A loop glutamate of YcgR, the flagellar brake protein of Thauera aminoaromatica, stood out in the site bound by the starting nanobody, whose CDR2 surrounded it with hydrogen bonds.

Target sequence: MAELSTPSPASPAPLDGGRGDELEKFTLRGARQILQLLQDLITHRGLITAHTGGGHSFMTAVLKVDEERGRVVLDPSPDPQANRRALAAPRLTCVTQLDGIRIQFPLVGLGEGQDKGRPALFAPLPAEMLRLQRREFYRLQVPLAHELSCLLKAEDLARKPVEVSARVIDIGAGGVAVVVPTGAAEFVIGGTLPACRLALPDGEPIELDLEVRNLNRQTQRNGTEQLRVGLRFAALPRAADTRIQRYIFKTERALNAKARGGL

Starting nanobody: DVQLVESGGGLVQAGGSLRLSCAASGFTFSSYAMYWGRQAPGKGREWVSGISSGGGSTAYASSVKGRFTISRDNAKNTLYLQMNNLKPEDTALYYCAKQDWYSYEFPYWGQGTQVTVSS

A model of the two together, with the target as the first chain:
């Protein structure tokens, strides 16, 4: 089943969330689905980054869902300015993950109030939520001990070729995510990286073409900034696909056995 | 506040050229990848091209590759799109967008500039 995925034919990441672009198929609009996903976020105590625009954001969490009143209750920021920006914003873009699955949803009509005597933020339930969950989007979190790496053939600021050895942090049937130091190379969503080399434990590195699908910045504790680069396999030979899926299967089994106490 | 102002559109005959500009303010322009998108009447938005923060990497939709060139001048906080060999299918509202490092949405885009290509 090495198919070729539905050809989203070399289309890069969309510029717009949810309007007839490739993300529409991952958009949940059913009330029951939305309620269940919000409950899952509550159960997992998921931290949410709420973007208010202009490069500002604050960390929050869904505290509860009031189904009878059709609203969601959010934890306010300890920073009063963040709360004021949130209340003044026409829309919050909320971003989080649940078990490695990226979740995004808008909140409009945010207001402030009290929940059991504590300050809280309130909004109507979102009319839609984006959940990037399909088999081709499943990503195994790579254990640090495996030290998986991918040699990227990219370009620097002067448009000269550079090779960057990047640590693989997750891997799935459709791609990998890697981390590189900020500034190690130039990346753009939609860019292609030909003839990269993915090192798996069981043999010679796999040569493959990669496409940049997402870029996220992270600041490490030592103040060093790194870039998380989400990469799609552009064309994957069957033998390479088999090796990747074997690695994922074996590692999942090992991690599940550890989670059950080493059975 | 983030502001993106596009200019340079207009009416041009097929085979002709236009150069679009996007003036950016309200953020550190050199720290963000930038993109061009377009929307034809009655159709959804289409990604057109992207350029990395330093300009070292570019990407193009297959429909424009070889004809369009994205560039940026970080000293002038300006993004450009050189469009050559224009076709009637290129008729659209063209807008620039700023990378959001924390979501898949690009909520920071301009009002756009109209490009109309006559047969």
């Amino acid at each position: 089943m090495a198919e070729l995925s539905t050809p989203s034919p070399a289309s890069p990441a969309p510029l717009d969330g949810g309007r007839g672009d490739e993300l529409e198929k991952f958009t949940l609009r059913g009330a029951r689905q939305i309620l269940q996903l919000l409950q899952d976020l509550i159960t997992h105590r998921g931290l949410i980054t709420a973007h208010t625009g202009g490069g500002h954001s604050f960390m929050t969490a869904v505290l509860k869902v009031d189904e009878e009143r059709g609203r969601v209750v959010l934890d306010p920021s300890p920073d009063p300015q963040a709360n004021r920006r949130a209340l003044a914003a026409p829309r919050l873009t909320c971003v989080t993950q649940l078990d490695g699955i990226r979740i995004q949803f808008p909140l409009v009509g945010l207001g402030e109030g009290q929940d059991k005597g504590r300050p809280a933020l309130f909004a109507p339930l979102p009319a839609e939520m984006l959940r990037l969950q399909r088999r081709e989007f499943y990503r195994l979190q790579v254990p640090l001990a495996h030290e998986l790496s991918c040699l990227l053939k990219a370009e620097d600021l002067a448009r000269k070729p550079v090779e960057v050895s990047a640590r693989v942090i997750d891997i799935g049937a459709g791609g990998v995510a890697v981390v590189v130091p900020t500034g190690a190379a130039e990346f753009v969503i939609g860019g292609t990286l030909p003839a990269c080399r993915l090192a798996l434990p069981d043999g010679e590195p796999i040569e493959l073409d990669l496409e940049v699908r997402n870029l996220n910045r992270q600041t490490q504790r030592n103040g060093t900034e790194q870039l998380r680069v989400g990469l799609r396999f552009a064309a994957l030979p069957r033998a390479a696909d088999t090796r990747i899926q074997r690695y994922i299967f074996k590692t999942e089994r090992a991690l599940n056995a550890k989670a059950r106490g080493g059975l | 506040d983030v502001q993106l102002v596009e200019s340079g559109g207009g009416l041009v005959q097929a085979g002709g050229s236009l150069r679009l500009s996007c003036a950016a303010s309200g953020f550190t322009f050199s720290s963000y990848a930038m993109y061009w998108g377009r929307q034809a009447p009655g159709k959804g938005r289409e990604w057109v091209s992207g350029i990395s923060s330093g300009g070292g990497s570019t990407a193009y939709a297959s429909s424009v590759k070889g004809r369009f060139t994205i560039s940026r001048d970080n000293a002038k906080n300006t993004l450009y799109l050189q469009m050559n060999n224009l076709k009637p299918e290129d008729t659209a509202l063209y807008y620039c967008a700023k990378q959001d490092w924390y979501s898949y949405e690009f909520p920071y885009w301009g009002q756009g500039t109209q490009v109309t290509v006559s047969s």

All structures and outcomes were computational predictions, assessed at the interface, and none was measured. Numbering is sequential along each chain, not by an antibody scheme. Each mutant was made from and compared with the reference, the best design so far.

Swapping in G56Y/S103D gave a far weaker predicted binder. The binder's Gly56 backbone had hydrogen-bonded to that target glutamate, Glu186, while Ser103 in CDR3 had only grazed the target. The mutant could not be placed reliably, so its contacts offered no explanation.

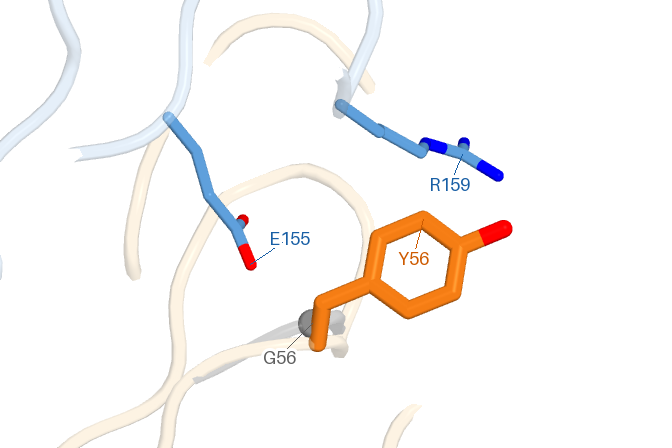
G56Y is shown near target Glu155 and Arg159, with the old binder overlaid on the new pose (old side chain gray, new orange, target residues blue). Each close-up shows one of several predicted models, with close polar atoms joined by dashes; the description keeps to bonds found in a majority of the models.

Between the reference and S57R/Y104G, the better predicted binder was the reference. Arg57 kept the serine's packing against target Glu186 and also reached Glu155. Tyr104 had rested on target Arg102, Leu132 and Asn214, whereas glycine only brushed Leu215 and Asn216. The pose shifted and binder Gly55 and Gly56 lost their bonds to Glu186, which may have contributed.

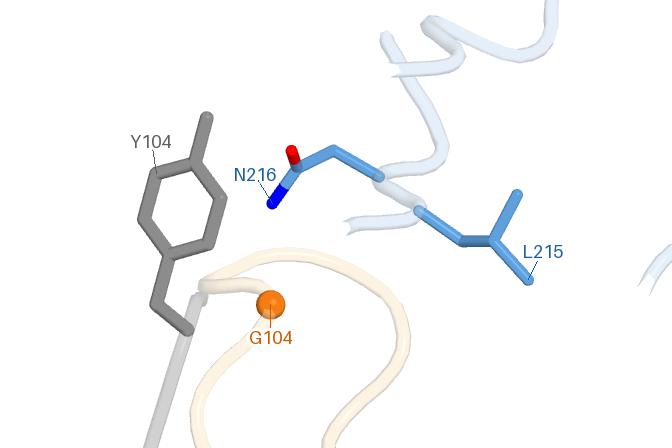
Y104G is shown near target Leu215 and Asn216, with the old binder overlaid.

When the binder took on S53H/Y102E/Y104G, the result was a large predicted loss of binding. Ser53 had lightly touched target Glu186, and Tyr102 had packed against target His51. Both tyrosine rings were removed, but without a trustworthy pose the cause remained unresolved.

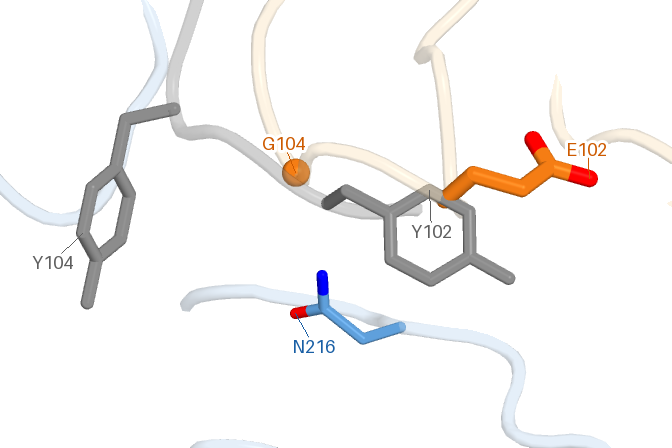
Y104G and Y102E are shown near target Asn216, with the old binder overlaid.

Predicted affinity following G54S/Y104G was about unchanged. The Tyr104 packing again disappeared, and in the shifted pose binder Gly55 and Gly56 again released target Glu186. Ser54, however, kept the glycine's backbone bond to Glu186, added one from its hydroxyl and bonded through its backbone to target Arg159, possibly offsetting those losses.

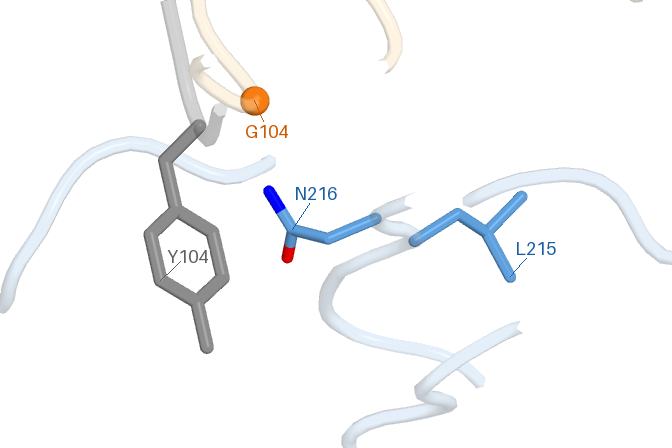
Y104G is shown beside target Leu215 and Asn216, with the old binder overlaid.

Introducing Y102E/S103V/Y104G gave a stronger predicted binder, which became the reference. Glu102 exchanged the tyrosine's contacts with target His51 and Arg102 for a backbone bond to Asn216, and Gly104 bonded backbone to backbone with target Leu215. Val103, like the serine, made only light contact. Binder Gln99 gained a bond to the Leu215 backbone, and Glu105 a salt bridge to target Arg134. Glycine may have let CDR3 approach this target strand, although the earlier mutants showed that it did not guarantee a gain.

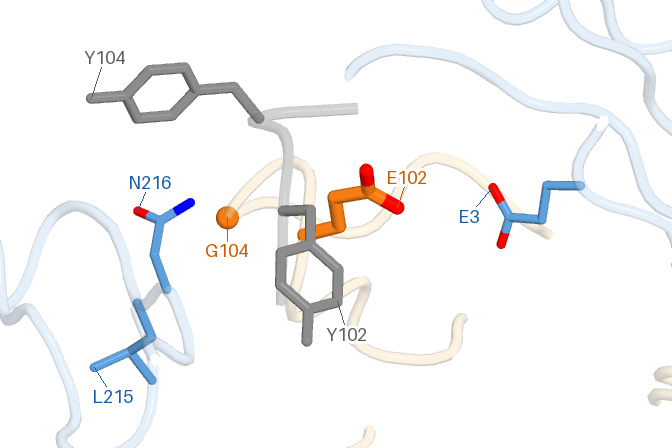
Y104G and Y102E are shown near target Glu3, Leu215 and Asn216, with the old binder overlaid.

Of the reference and S62D/V103S, the reference was predicted to bind far better. Framework position 62 made no lasting contact before or after, and Ser103 lost the valine's light touches. The damage seemed indirect: as the pose moved, binder Glu102 and Gly104 lost their bonds to the target strand, and Glu105 its bridge to target Arg134.

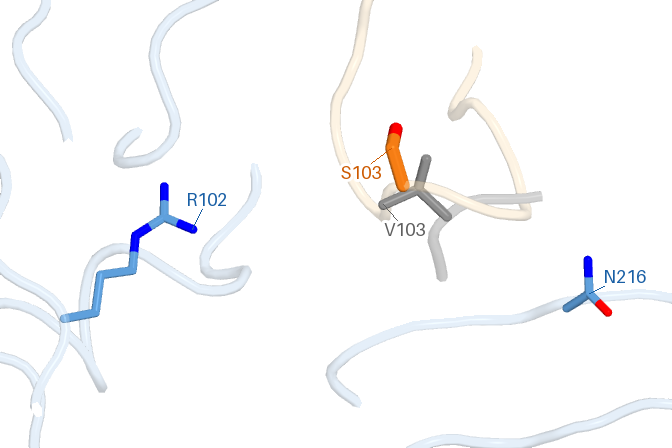
V103S is shown with target Arg102 and Asn216.

With G55S/V103S, the predicted result was a probable loss of binding. Ser55 preserved the glycine's backbone bonds to target Arg159 and Glu186, and Ser103 gained one to target Asn216. However, binder Gly104 again parted from target Leu215, and Glu105 from target Arg134, suggesting that valine supported this particular version of CDR3.

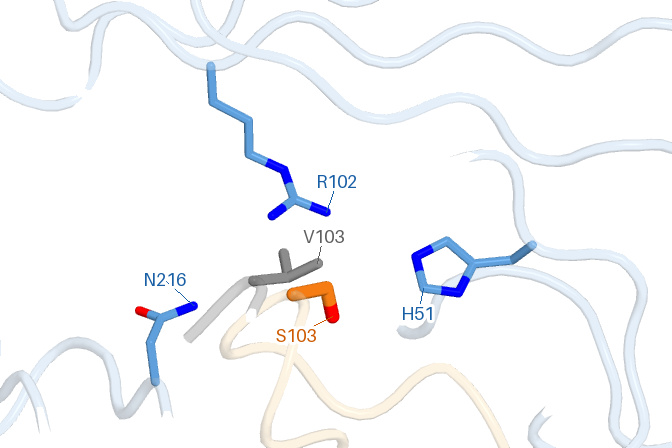
V103S is shown with target His51, Arg102 and Asn216.

Computed affinity following W101Y/V103W/E105T/Y108I was higher, and all four replacements were carried forward. Tyr101 retained the tryptophan's packing on target Leu215, Arg217 and Leu227 and its backbone pairing with Arg217, and added packing on Asn216. Binder Gln99 also settled against Leu215. Trp103 made only glancing contact, Ile108 made no steady contact, and Thr105 gave up salt bridges to target Arg102 and Arg134. A closer fit along the strand may have outweighed the lost charge pairs, but no single replacement could be credited.

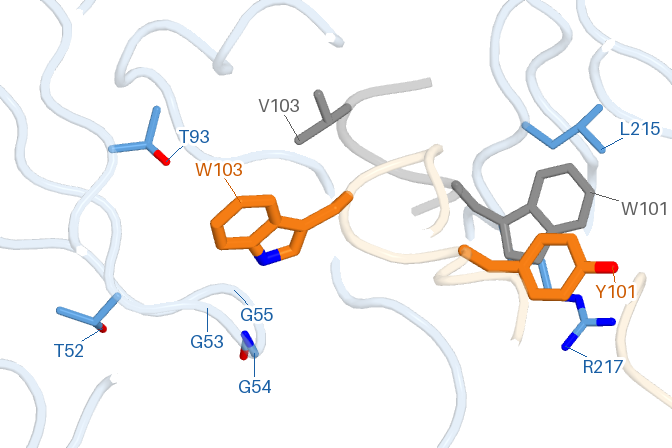
W101Y and V103W are shown with target Thr52 to Gly55, Thr93, Leu215 and Arg217.

Swapping in T105Q/I108Y left predicted binding much like that of the reference, which was kept. Thr105 had skimmed target Ile189, while the longer glutamine hydrogen-bonded to target Arg134, and Tyr108 just reached target His51. Binder Gln99 lost its bond to the target Leu215 backbone, so gain and loss may have cancelled.

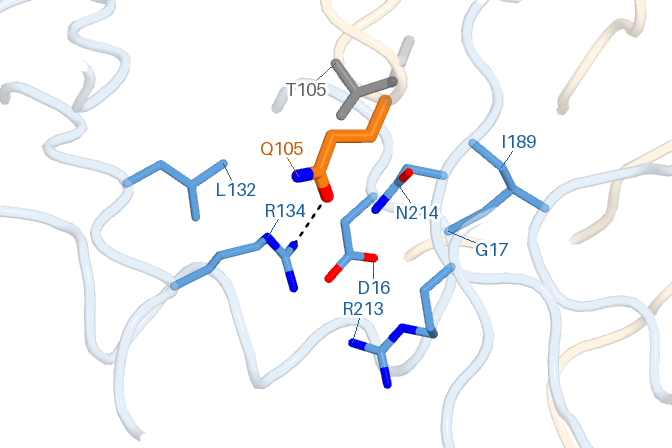
T105Q is shown with target residues including Arg134, Ile189 and Asn214, with the old binder overlaid.

Between the reference and D100T/I108Y, the reference was by far the better predicted binder. Asp100 had only grazed target Leu215, and neither new residue held a contact. Yet the pose shifted, and binder Gly55, Gly56 and Ser57 lost contacts with target Glu186, although Ser53 gained bonds to it. Asp100 may have helped shape CDR3 and thereby orient the whole binder.

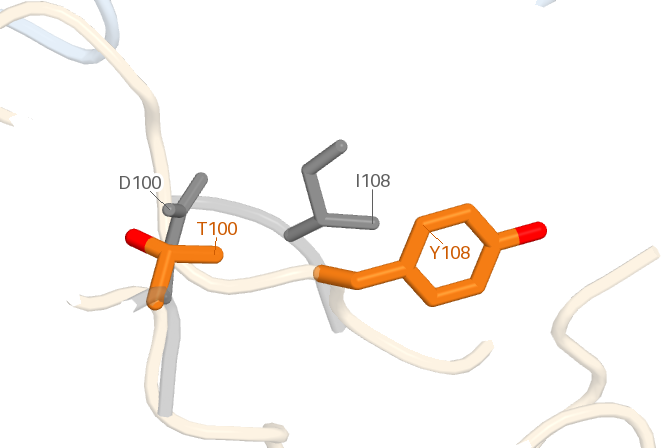
I108Y and D100T are shown with the old binder overlaid and no target residue close enough to draw.

When the binder took on P107D/I108S, the modelled result was a loss of binding. Unlike the proline, Asp107 packed against target Gly54, while position 108 remained unengaged. Binder Arg45 gained bonds to the target backbone from Thr6 to Ser8, but Gln99 lost its bond to target Leu215 and Phe106 left target Ile189. Proline's rigidity may have held the loop in place for those contacts.

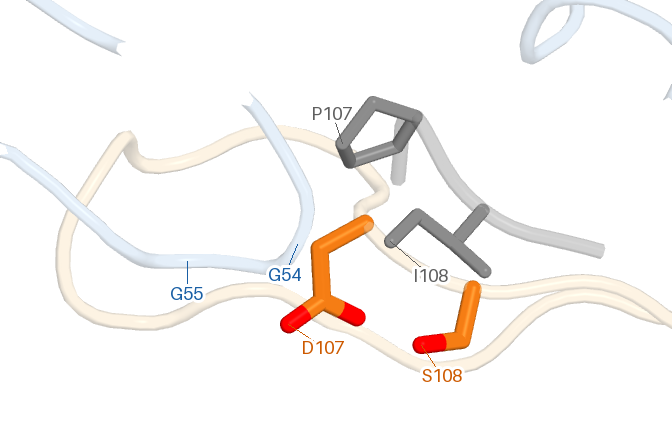
P107D and I108S are shown near target Gly54 and Gly55, with the old binder overlaid.

Predicted affinity following E102L/I108Y was essentially unchanged, and the reference stood. Leu102 kept the backbone bond to target Asn216, added one to Arg102 and packed against His51 and Val95. Binder Trp103 gained contacts too, while Tyr108 held none. The contacts did not explain why this broader interface brought no benefit.

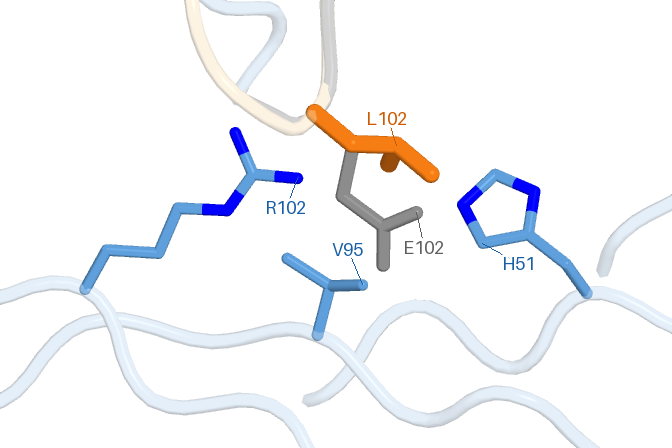
E102L is shown near target His51, Val95 and Arg102, with the old binder overlaid.

Introducing Q99T/I108Y gave a much weaker predicted binder in a different pose. Gln99 had both packed against target Leu215 and bonded to its backbone, whereas threonine, probably too short to reach, did neither. Tyr108 touched the target only lightly and had appeared in two neutral mutants, making position 99 the likelier cause.

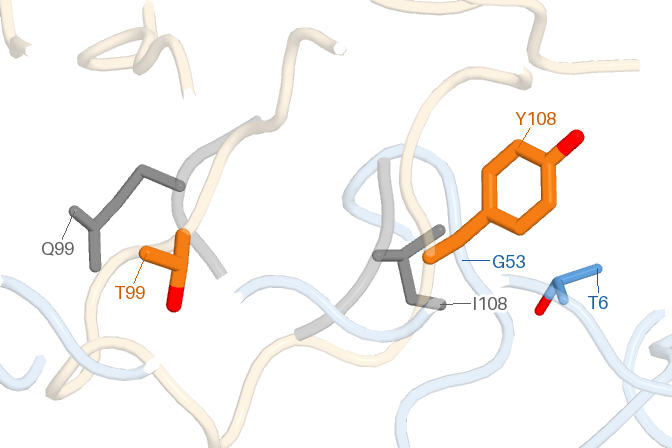
I108Y and Q99T are shown near target Thr6 and Gly53, with the old binder overlaid.

Of the reference and T58E/W103S, the better predicted binder was the mutant, which became the reference. Thr58 had only brushed target Val188, whereas the longer, negatively charged Glu58 lay against target Arg159 and formed a salt bridge with it. Ser103, like the tryptophan, just touched target Asn216. Binder Tyr101 gained a backbone bond to Asn216, and Trp109 met target Pro7. The charge pair was a plausible source of the gain, though it was not tested alone.

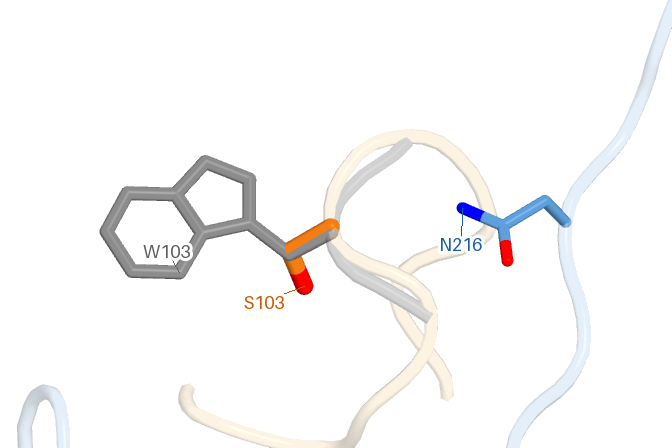
W103S is shown near target Asn216, with the old binder overlaid.

This design was the best overall. It carried T58E/W101Y/Y102E/Y104G/E105T/Y108I, with position 103 back at serine, and was predicted to bind far better than the start, with a confidently modelled interface.

Final nanobody: DVQLVESGGGLVQAGGSLRLSCAASGFTFSSYAMYWGRQAPGKGREWVSGISSGGGSEAYASSVKGRFTISRDNAKNTLYLQMNNLKPEDTALYYCAKQDYESGTFPIWGQGTQVTVSS

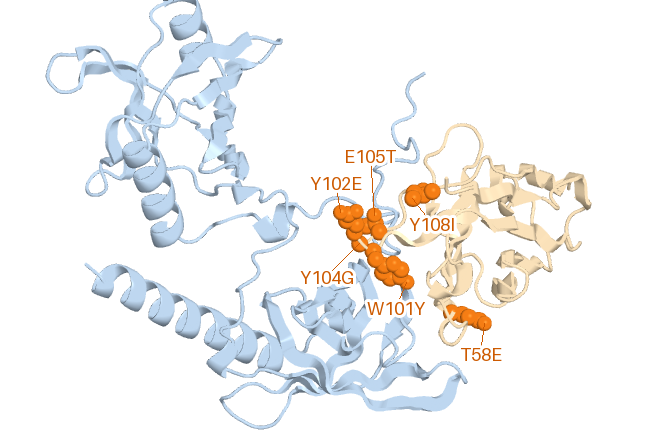
The final complex is shown with the target pale blue, the binder pale orange and side chains that differ from the start as orange spheres.

Overall, the predictions favored a binder that held both the target's Glu186 loop and its Leu215 to Arg217 strand. At the loop, they favored small CDR2 residues (Ser52, Gly54 to Gly56 and Ser57) around Glu186, an acidic residue at 58 facing target Arg159, and aromatic Tyr35 and Phe106 against target Ile189. Along the strand, they favored a long amide at binder position 99, tyrosine at 101, and backbone bonds from Gly104 and position 102, which accepted glutamate or leucine. Salt bridges from position 105 were dispensable, position 108 contributed little direct contact, and the preference at 103 appeared to depend on context. They argued against shortening Gln99 and, less certainly because replacements came together, against bulky residues at 53, 56 or 57 and against replacing Asp100 or Pro107, which made little contact but may have shaped CDR3.